# An antibody Fv against an archaeal DUF1805 protein

The target is a DUF1805 domain-containing protein from Archaea, and the sequence may represent one domain of it.

Target sequence: MLIEQIPLENGCALGLRFEMQKYPLLVIRAEKGFLMCGYLNVSAAETLGDVAVKVKGVQSFGDMLKATVVEVTKFARELGVETGMTGREALEKMF

Starting design: VH: DVQLQESGPGLVKPSQSLSLTCTVTGYSITRDYFWNWIRQFPGNELEWMGYINSGGNTKYNPSLKSRISITRDTSKNQFFLQLNPVTTEDTATYYCAREDYTTGIFDYWGQGTLVTVSA VL: DIKMTQSPSLMSASPGEKVTMTCSASSSVSYVYWYQQKPRSSPKPWIYLTKNLASGVPARFSGSGSGTSYSLTISSMEAEDAATYYCQQNRYYPYTFGAGTKLEIK

Co-folded model of the target and the binder:
């Protein structure tokens, strides 16, 4: 398991990497919400009232930041996060 | 201290293959960064060619898509460029560069290697 | 492909003059990056994420802009600032560079 500080422009995020069988479980948490990889379920985050966004096809924190957001929760949309943003752009709105 | 160094033949004939090596010291190419090839033409125009990421996945400039291959040898901490076939229009200085994943800047560059494509 | 257009292609400035050069993107990008290159040297990281100075860059440099319009400013020209400056975007693939602004000292 790897925990890493990820300095961004509007704040410092916390990255979590856990090795699954073939691919890592990846999460990057900002102050107000988080970016999830394809292992996690956006519907669950929605039900919990999370500020959450999802990217797919990622194997590193760098991939997460470059990847295109494919799903967002209601509360993430209220912060101005939209599908089609990069993971970096989405995280920067969550500080 | 991170260093990148290009190596390979400086002269290649048209229709043949261009093969370059970037040797990286001071940082593992399997860690979080992106490992890029960028070339500069005689008129000083810069062209991004592509990268290989820390997991071994590649992204290429579509202008080169059928001709380019970027690979790596993690045991030697090297990544490679192959461009095949080449024409005289591929004459350029070739750089390898590390792309910082948190900022997006190319923070370390090799010194560059001139490749001339000539009969 | 996003075309990055730099203006002017060539400019001169005397020591102490304020210098501003521009970089225009054919579509909106989120950030631009600037590189300084001197003859027979590789490009050096200069400005990242539009406005942040890379390590070792003098405080007289600044970057600004948003959307399609960006600039690099030197508040007071020094002889060592004579170089070619390239802007770059990485929001969309392929990454693209401007053609450069060559800055000369008078």
């Amino acid at each position: 398991m790897l925990i890493e500080q990820i300095p961004l422009e509007n704040g410092c995020a916390l990255g979590l990497r856990f090795e699954m069988q073939k691919y890592p479980l990846l999460v990057i948490r900002a102050e107000k919400g988080f970016l999830m990889c394809g292992y996690l379920n956006v519907s669950a985050a929605e039900t919990l009232g999370d500020v959450a966004v999802k990217v797919k096809g990622v194997q590193s924190f760098g991939d997460m930041l470059k990847a295109t957001v494919v799903e967002v929760t209601k509360f993430a949309r209220e912060l101005g996060v939209e599908t089609g943003m990069t993971g970096r752009e989405a995280l920067e709105k969550m500080f | 201290d991170v260093q990148l160094q290009e190596s390979g033949p400086g002269l290649v004939k048209p229709s043949q293959s261009l093969s370059l090596t970037c040797t990286v010291t001071g940082y593992s190419i399997t860690r979080d960064y992106f490992w890029n090839w960028i070339r500069q033409f005689p008129g000083n125009e810069l062209e991004w060619m592509g990268y290989i990421n820390s997991g071994g996945n590649t992204k290429y400039n579509p202008s080169l898509k059928s001709r380019i291959s970027i690979t790596r040898d993690t045991s030697k901490n090297q990544f490679f460029l192959q461009l095949n076939p080449v024409t005289t229009e591929d004459t350029a200085t070739y750089y390898c560069a590390r792309e910082d994943y948190t900022t997006g800047i190319f923070d370390y560059w090799g010194q560059g290697t001139l490749v001339t494509v000539s009969a | 492909d996003i075309k990055m257009t730099q203006s002017p292609s060539l400019m001169s400035a005397s020591p102490g003059e304020k210098v501003t050069m521009t970089c225009s993107a054919s579509s909106s990008v989120s950030y631009v990056y600037w590189y300084q290159q001197k003859p027979r040297s590789s490009p050096k990281p200069w400005i990242y994420l539009t406005k942040n100075l890379a390590s070792g860059v003098p405080a007289r440099f600044s970057g600004s802009g948003s959307g399609t319009s960006y600039s690099l400013t030197i508040s007071s020209m020094e002889a060592e600032d004579a170089a070619t400056y390239y802007c770059q975007q990485n929001r969309y693939y392929p990454y693209t560079f401007g053609a450069g602004t060559k800055l000369e000292i008078k």

Residues are numbered sequentially along each chain. All structures and binding outcomes here are computed, and none has been measured.

The starting Fv sits across two helical stretches of the target. At the first, heavy-chain F34 and Y101 pack against target G62, heavy-chain N53 hydrogen-bonds to target D63, and heavy-chain E99 forms a salt bridge with target K66. At the second, the heavy-chain T102 backbone hydrogen-bonds to target R88, while light-chain S30 and R91 engage target E89.

## Variant 1

Heavy-chain F34V/N53D/T103I is combined with light-chain L49F. F34 packs on target G62 and K66, and N53 bonds to target D63. T103 and L49 graze target R88, with L49 also brushing target E9.

The variant ranks far lower than the start and has no reliable pose. Losing an aromatic ring and putting a carboxylate near target D63 are plausible costs, but the four mutations cannot be separated.

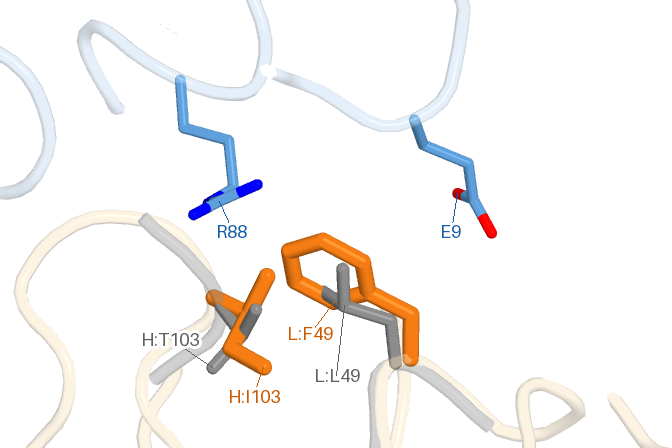
Light-chain L49F and heavy-chain T103I are laid onto the earlier pose near target E9 and R88, with old side chains gray, new ones orange and target residues blue. These views use one predicted model apiece and draw its polar contacts as dashes; the text follows the consensus of the predictions, so the two can differ.

## Variant 2

This variant pairs heavy-chain D32Y/E99D/Y101M with light-chain Y31G. D32 lies near the like-charged target E4, E99 pairs with target K66, and Y101 packs on target F61 and G62. Y31 skims target E9, R88 and E92.

The result is a large predicted loss, with no dependable placement of the Fv. Removing two rings while shortening a salt-bridge partner may take away too much support.

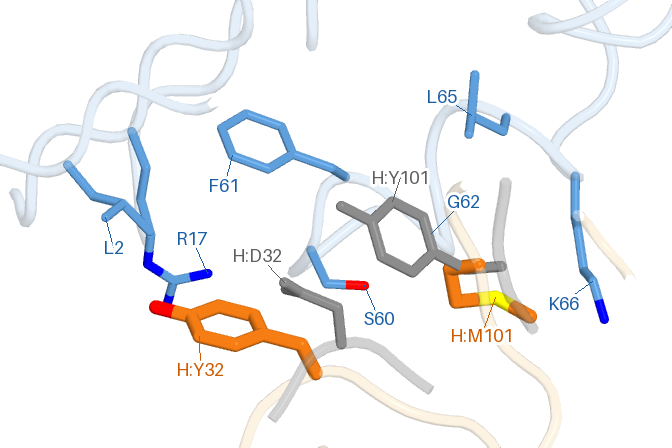
Heavy-chain Y101M and D32Y are shown with target residues including R17, F61 and G62.

## Variant 3

Heavy-chain G104E adds a side chain in CDR-H3, where the glycine makes only glancing contact with target R88.

It ranks far higher and becomes the working design. The glutamate packs against target R88 and forms a salt bridge with it, and light-chain L49 now packs on target E9. The gain probably comes from giving the arginine a partner of opposite charge.

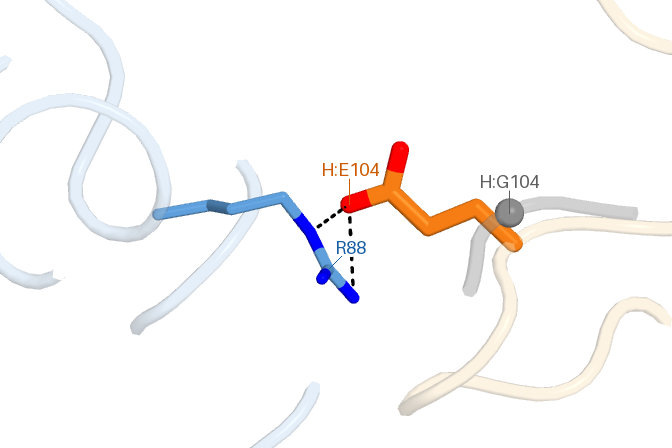
Heavy-chain G104E is shown beside target R88.

## Variant 4

Heavy-chain F34W enlarges the CDR-H1 ring that rests on target G62 and K66.

Against the working design, this is a large predicted loss. Tryptophan packs on the same two residues, so the contacts do not explain it. The wider indole may fit poorly against the helix.

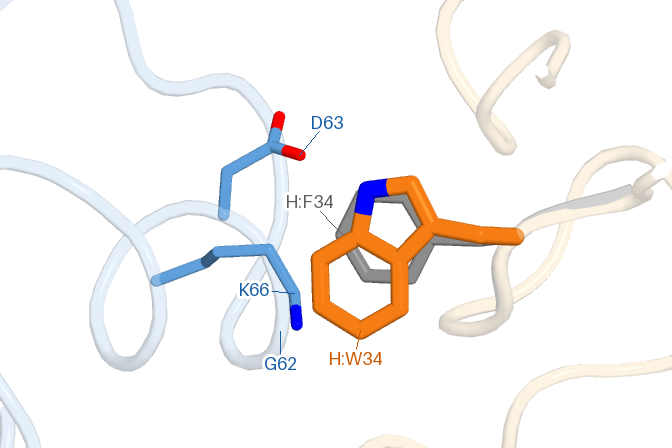
Heavy-chain F34W is shown with target G62, D63 and K66.

## Variant 5

Heavy-chain F34I/N53Q accompanies light-chain N52D/Y95N. F34 covers target G62 and K66, while N53, N52 and Y95 hydrogen-bond to target D63, E9 and K66, respectively.

The combination ranks far lower. The pose shifts, I34 loses target G62, and both mutated light-chain residues lose steady contact. Q53 keeps its bond and adds packing, and heavy-chain D32 gains bonds to target S60 and G62. These apparently fail to offset the losses, which include the bond from light-chain S30 to target E89.

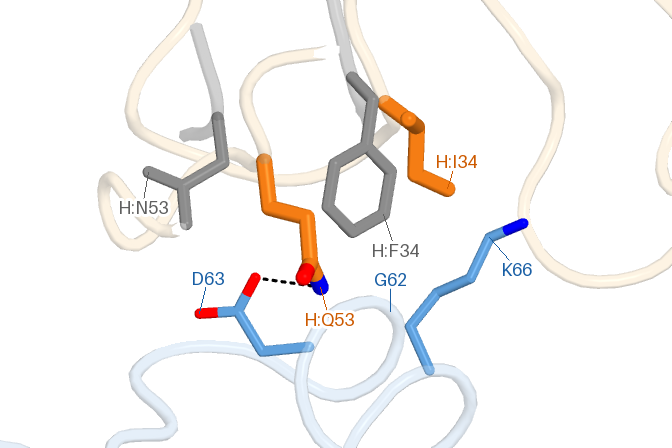
Heavy-chain N53Q and F34I are shown with target G62, D63 and K66.

## Variant 6

Light-chain Y95R replaces the CDR-L3 tyrosine that hydrogen-bonds to target K66.

A large predicted loss follows. The bond disappears and the arginine sits close to the lysine, so a favorable polar contact has probably become a repulsion.

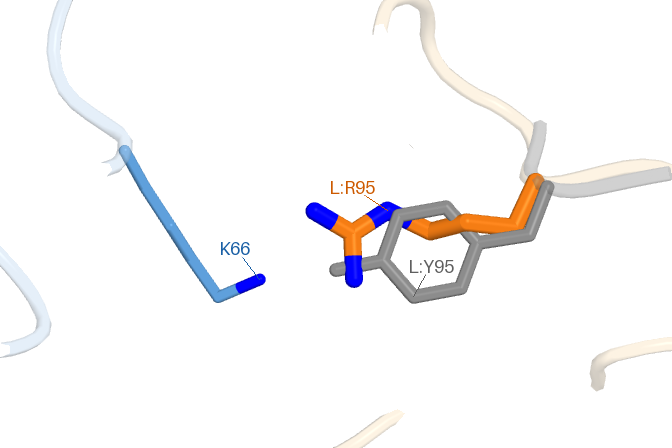
Light-chain Y95R is shown beside target K66.

## Variant 7

Heavy-chain F34L puts a branched aliphatic side chain in place of the ring on target G62 and K66.

The variant falls far below the working design in rank. Like isoleucine, leucine packs on target K66 but misses G62. Glycine leaves the helix backbone exposed, and a flat ring of suitable size probably covers it better.

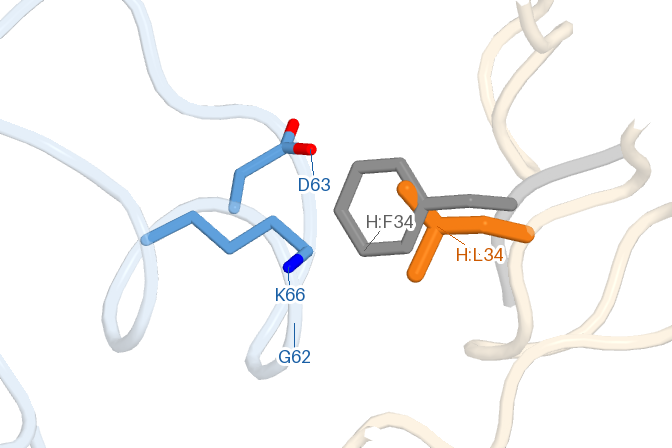
Heavy-chain F34L is shown with target G62, D63 and K66.

## Variant 8

Heavy-chain D32N/Y101L is joined by light-chain L49N/R91L. In the working design, D32 sits near target E4 and bonds to the target F61 backbone. Y101 bonds to target E4 and R88 and packs on F61, G62 and L65. L49 packs on target E9 and R88, and R91 engages target G84, T86 and E89.

This set ranks far lower, and its pose is uncertain. Giving up aromatic packing and a salt bridge together could explain that, though no single mutation can be blamed.

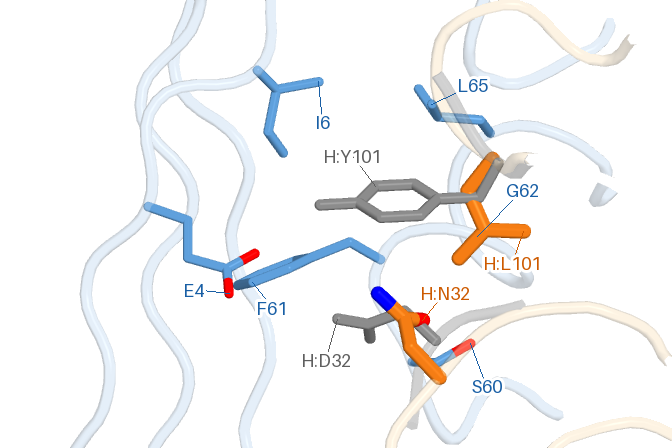
Heavy-chain Y101L and D32N are laid onto the earlier pose near target residues including E4, F61 and L65.

## Variant 9

Heavy-chain W35I changes a CDR-H1 residue that has no steady contact with the target.

It brings a predicted gain and is carried forward with G104E. Isoleucine makes no steady contact either, but heavy-chain D32 gains a hydrogen bond to target S60, and heavy-chain Y101 now packs on target I6. The effect seems indirect, perhaps through a small adjustment of the loops.

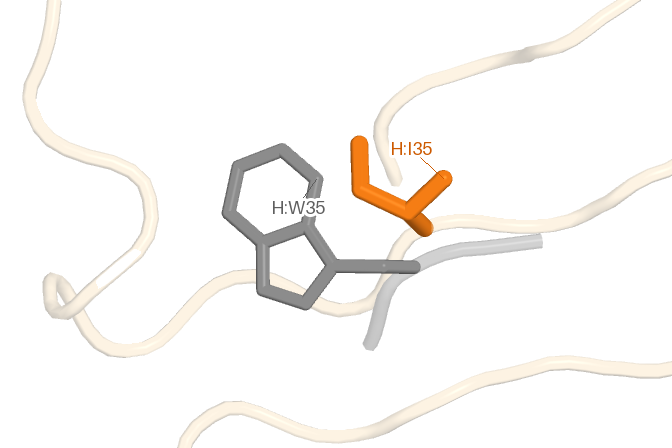
Heavy-chain W35I is shown, with no target residue close enough to draw.

## Variant 10

Light-chain S30G removes a CDR-L1 side chain that hydrogen-bonds to target E89 and packs against it.

The variant ranks lower. Glycine keeps neither contact, which suggests that the serine hydroxyl is a useful donor to the carboxylate.

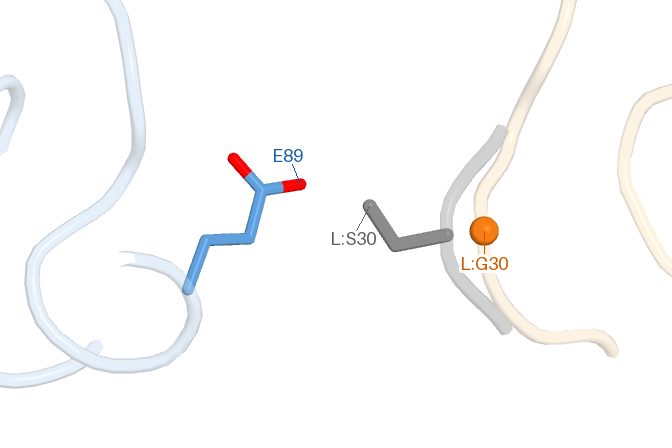
Light-chain S30G is shown beside target E89.

## Variant 11

Heavy-chain F34Y adds a hydroxyl to the ring lying on target G62 and K66.

The ranking is essentially unchanged, and the working design keeps phenylalanine. Tyrosine preserves the packing and adds hydrogen bonds to the side chain and backbone of target D63. These may only repay the cost of taking the polar groups out of water.

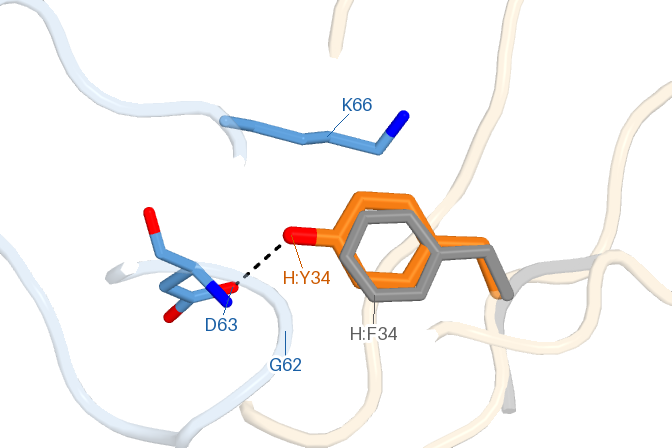
Heavy-chain F34Y is shown with target G62, D63 and K66.

## Variant 12

Heavy-chain Y101M replaces a CDR-H3 ring that packs on target I6, F61, G62 and L65. The tyrosine also bonds to target E4 and, through its backbone, to R88.

The predicted loss is large. Methionine retains target F61, G62 and R88 but loses E4, I6 and L65. A narrow, flexible side chain probably cannot span this largely hydrophobic patch.

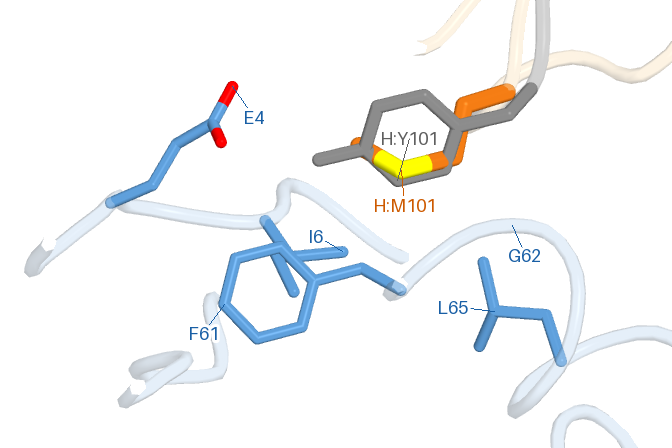
Heavy-chain Y101M is shown with target E4, I6, F61, G62 and L65.

## Variant 13

Heavy-chain N57Y enlarges a CDR-H2 residue that only brushes target Q59.

It ranks about level with the working design and is not retained. Tyrosine packs on target Q59 and hydrogen-bonds to it, but contact with this loop residue appears to add little.

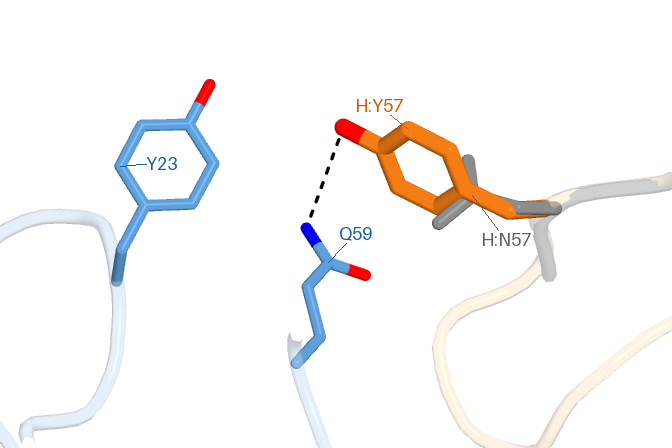
Heavy-chain N57Y is shown with target Y23 and Q59.

## Variant 14

Light-chain S30E puts an acid in place of the serine bonded to target E89.

The outcome is a predicted loss. Glutamate still packs there, but the hydrogen bond gives way to two neighboring negative charges. As with glycine, the missing donor is a likely cause, here perhaps compounded by repulsion.

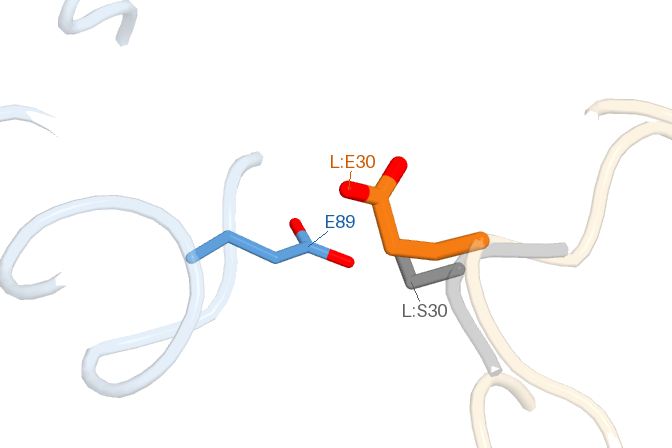
Light-chain S30E is shown beside target E89.

## Variant 15

Heavy-chain I29H/F34Y/Y101W/D107E changes four positions. I29 and D107 have no steady target contact. F34 lies on target G62 and K66, and Y101 covers the patch around target F61 while bonding to E4 and R88.

The variant ranks higher, and all four mutations enter the working design. W101 gives up both hydrogen bonds but packs on target E4, I6, F61, G62 and L65. Y34 bonds to target D63 and the G62 backbone, while H29 and E107 make no steady contact. Elsewhere, heavy-chain R31 approaches the like-charged target R17. Since F34Y alone is neutral, the broader ring at 101 is a plausible contributor, but its effect is not isolated.

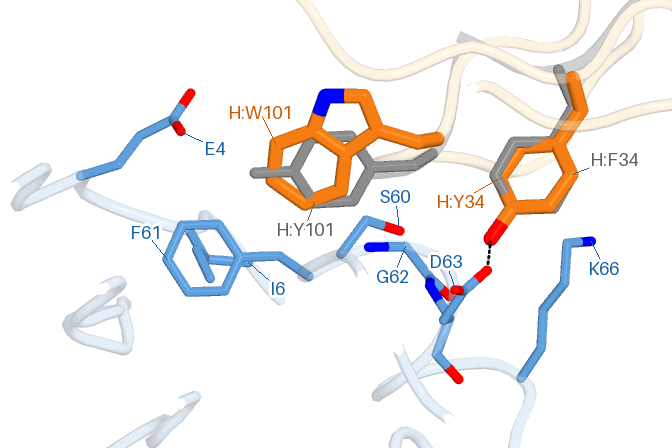
Heavy-chain Y101W and F34Y are shown with target residues including I6, F61, G62 and D63.

## Variant 16

Heavy-chain T103E places an acid next to E104, where threonine makes marginal contact with target R88.

It ranks lower and is dropped. The glutamate forms no salt bridge with the arginine. Light-chain K51 gains one with target E9, while light-chain L49 loses its packing there. The cause is unclear, but an opposite charge nearby seems insufficient without the geometry to pair.

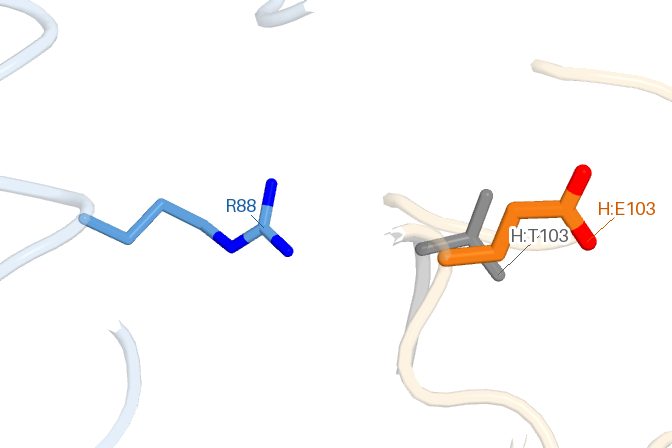
Heavy-chain T103E is shown beside target R88.

## The final design

Variant 15 is the best overall, ranking far higher than the start with a confidently predicted interface. It carries heavy-chain I29H/F34Y/W35I/Y101W/G104E/D107E and an unchanged light chain.

Final sequences: VH: DVQLQESGPGLVKPSQSLSLTCTVTGYSHTRDYYINWIRQFPGNELEWMGYINSGGNTKYNPSLKSRISITRDTSKNQFFLQLNPVTTEDTATYYCAREDWTTEIFEYWGQGTLVTVSA VL: DIKMTQSPSLMSASPGEKVTMTCSASSSVSYVYWYQQKPRSSPKPWIYLTKNLASGVPARFSGSGSGTSYSLTISSMEAEDAATYYCQQNRYYPYTFGAGTKLEIK

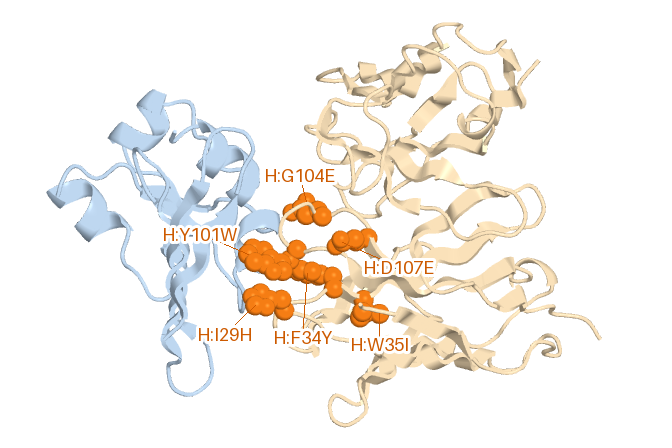
The final complex is shown with the target pale blue, the binder pale orange and side chains that differ from the start as orange spheres.

## What the target wants

The predictions favor two aromatic contacts around target G62. Heavy-chain 34 suits phenylalanine or tyrosine, whereas leucine and tryptophan rank far lower. Heavy-chain 101 suits tyrosine or tryptophan, broad enough to reach target I6 and L65, which methionine misses. Behind the interface, isoleucine is favored over tryptophan at heavy-chain 35.

They also favor well-placed polar partners: glutamate at heavy-chain 104 for target R88, serine at light-chain 30 for target E89, and tyrosine at light-chain 95 for target K66. Heavy-chain N53 and E99 and light-chain N52 and R91 supply further bonds, though none is tested alone.

The changes to avoid, on these predictions, are losing either aromatic ring, placing like charges against target K66 or E89, and adding an acid at heavy-chain 103.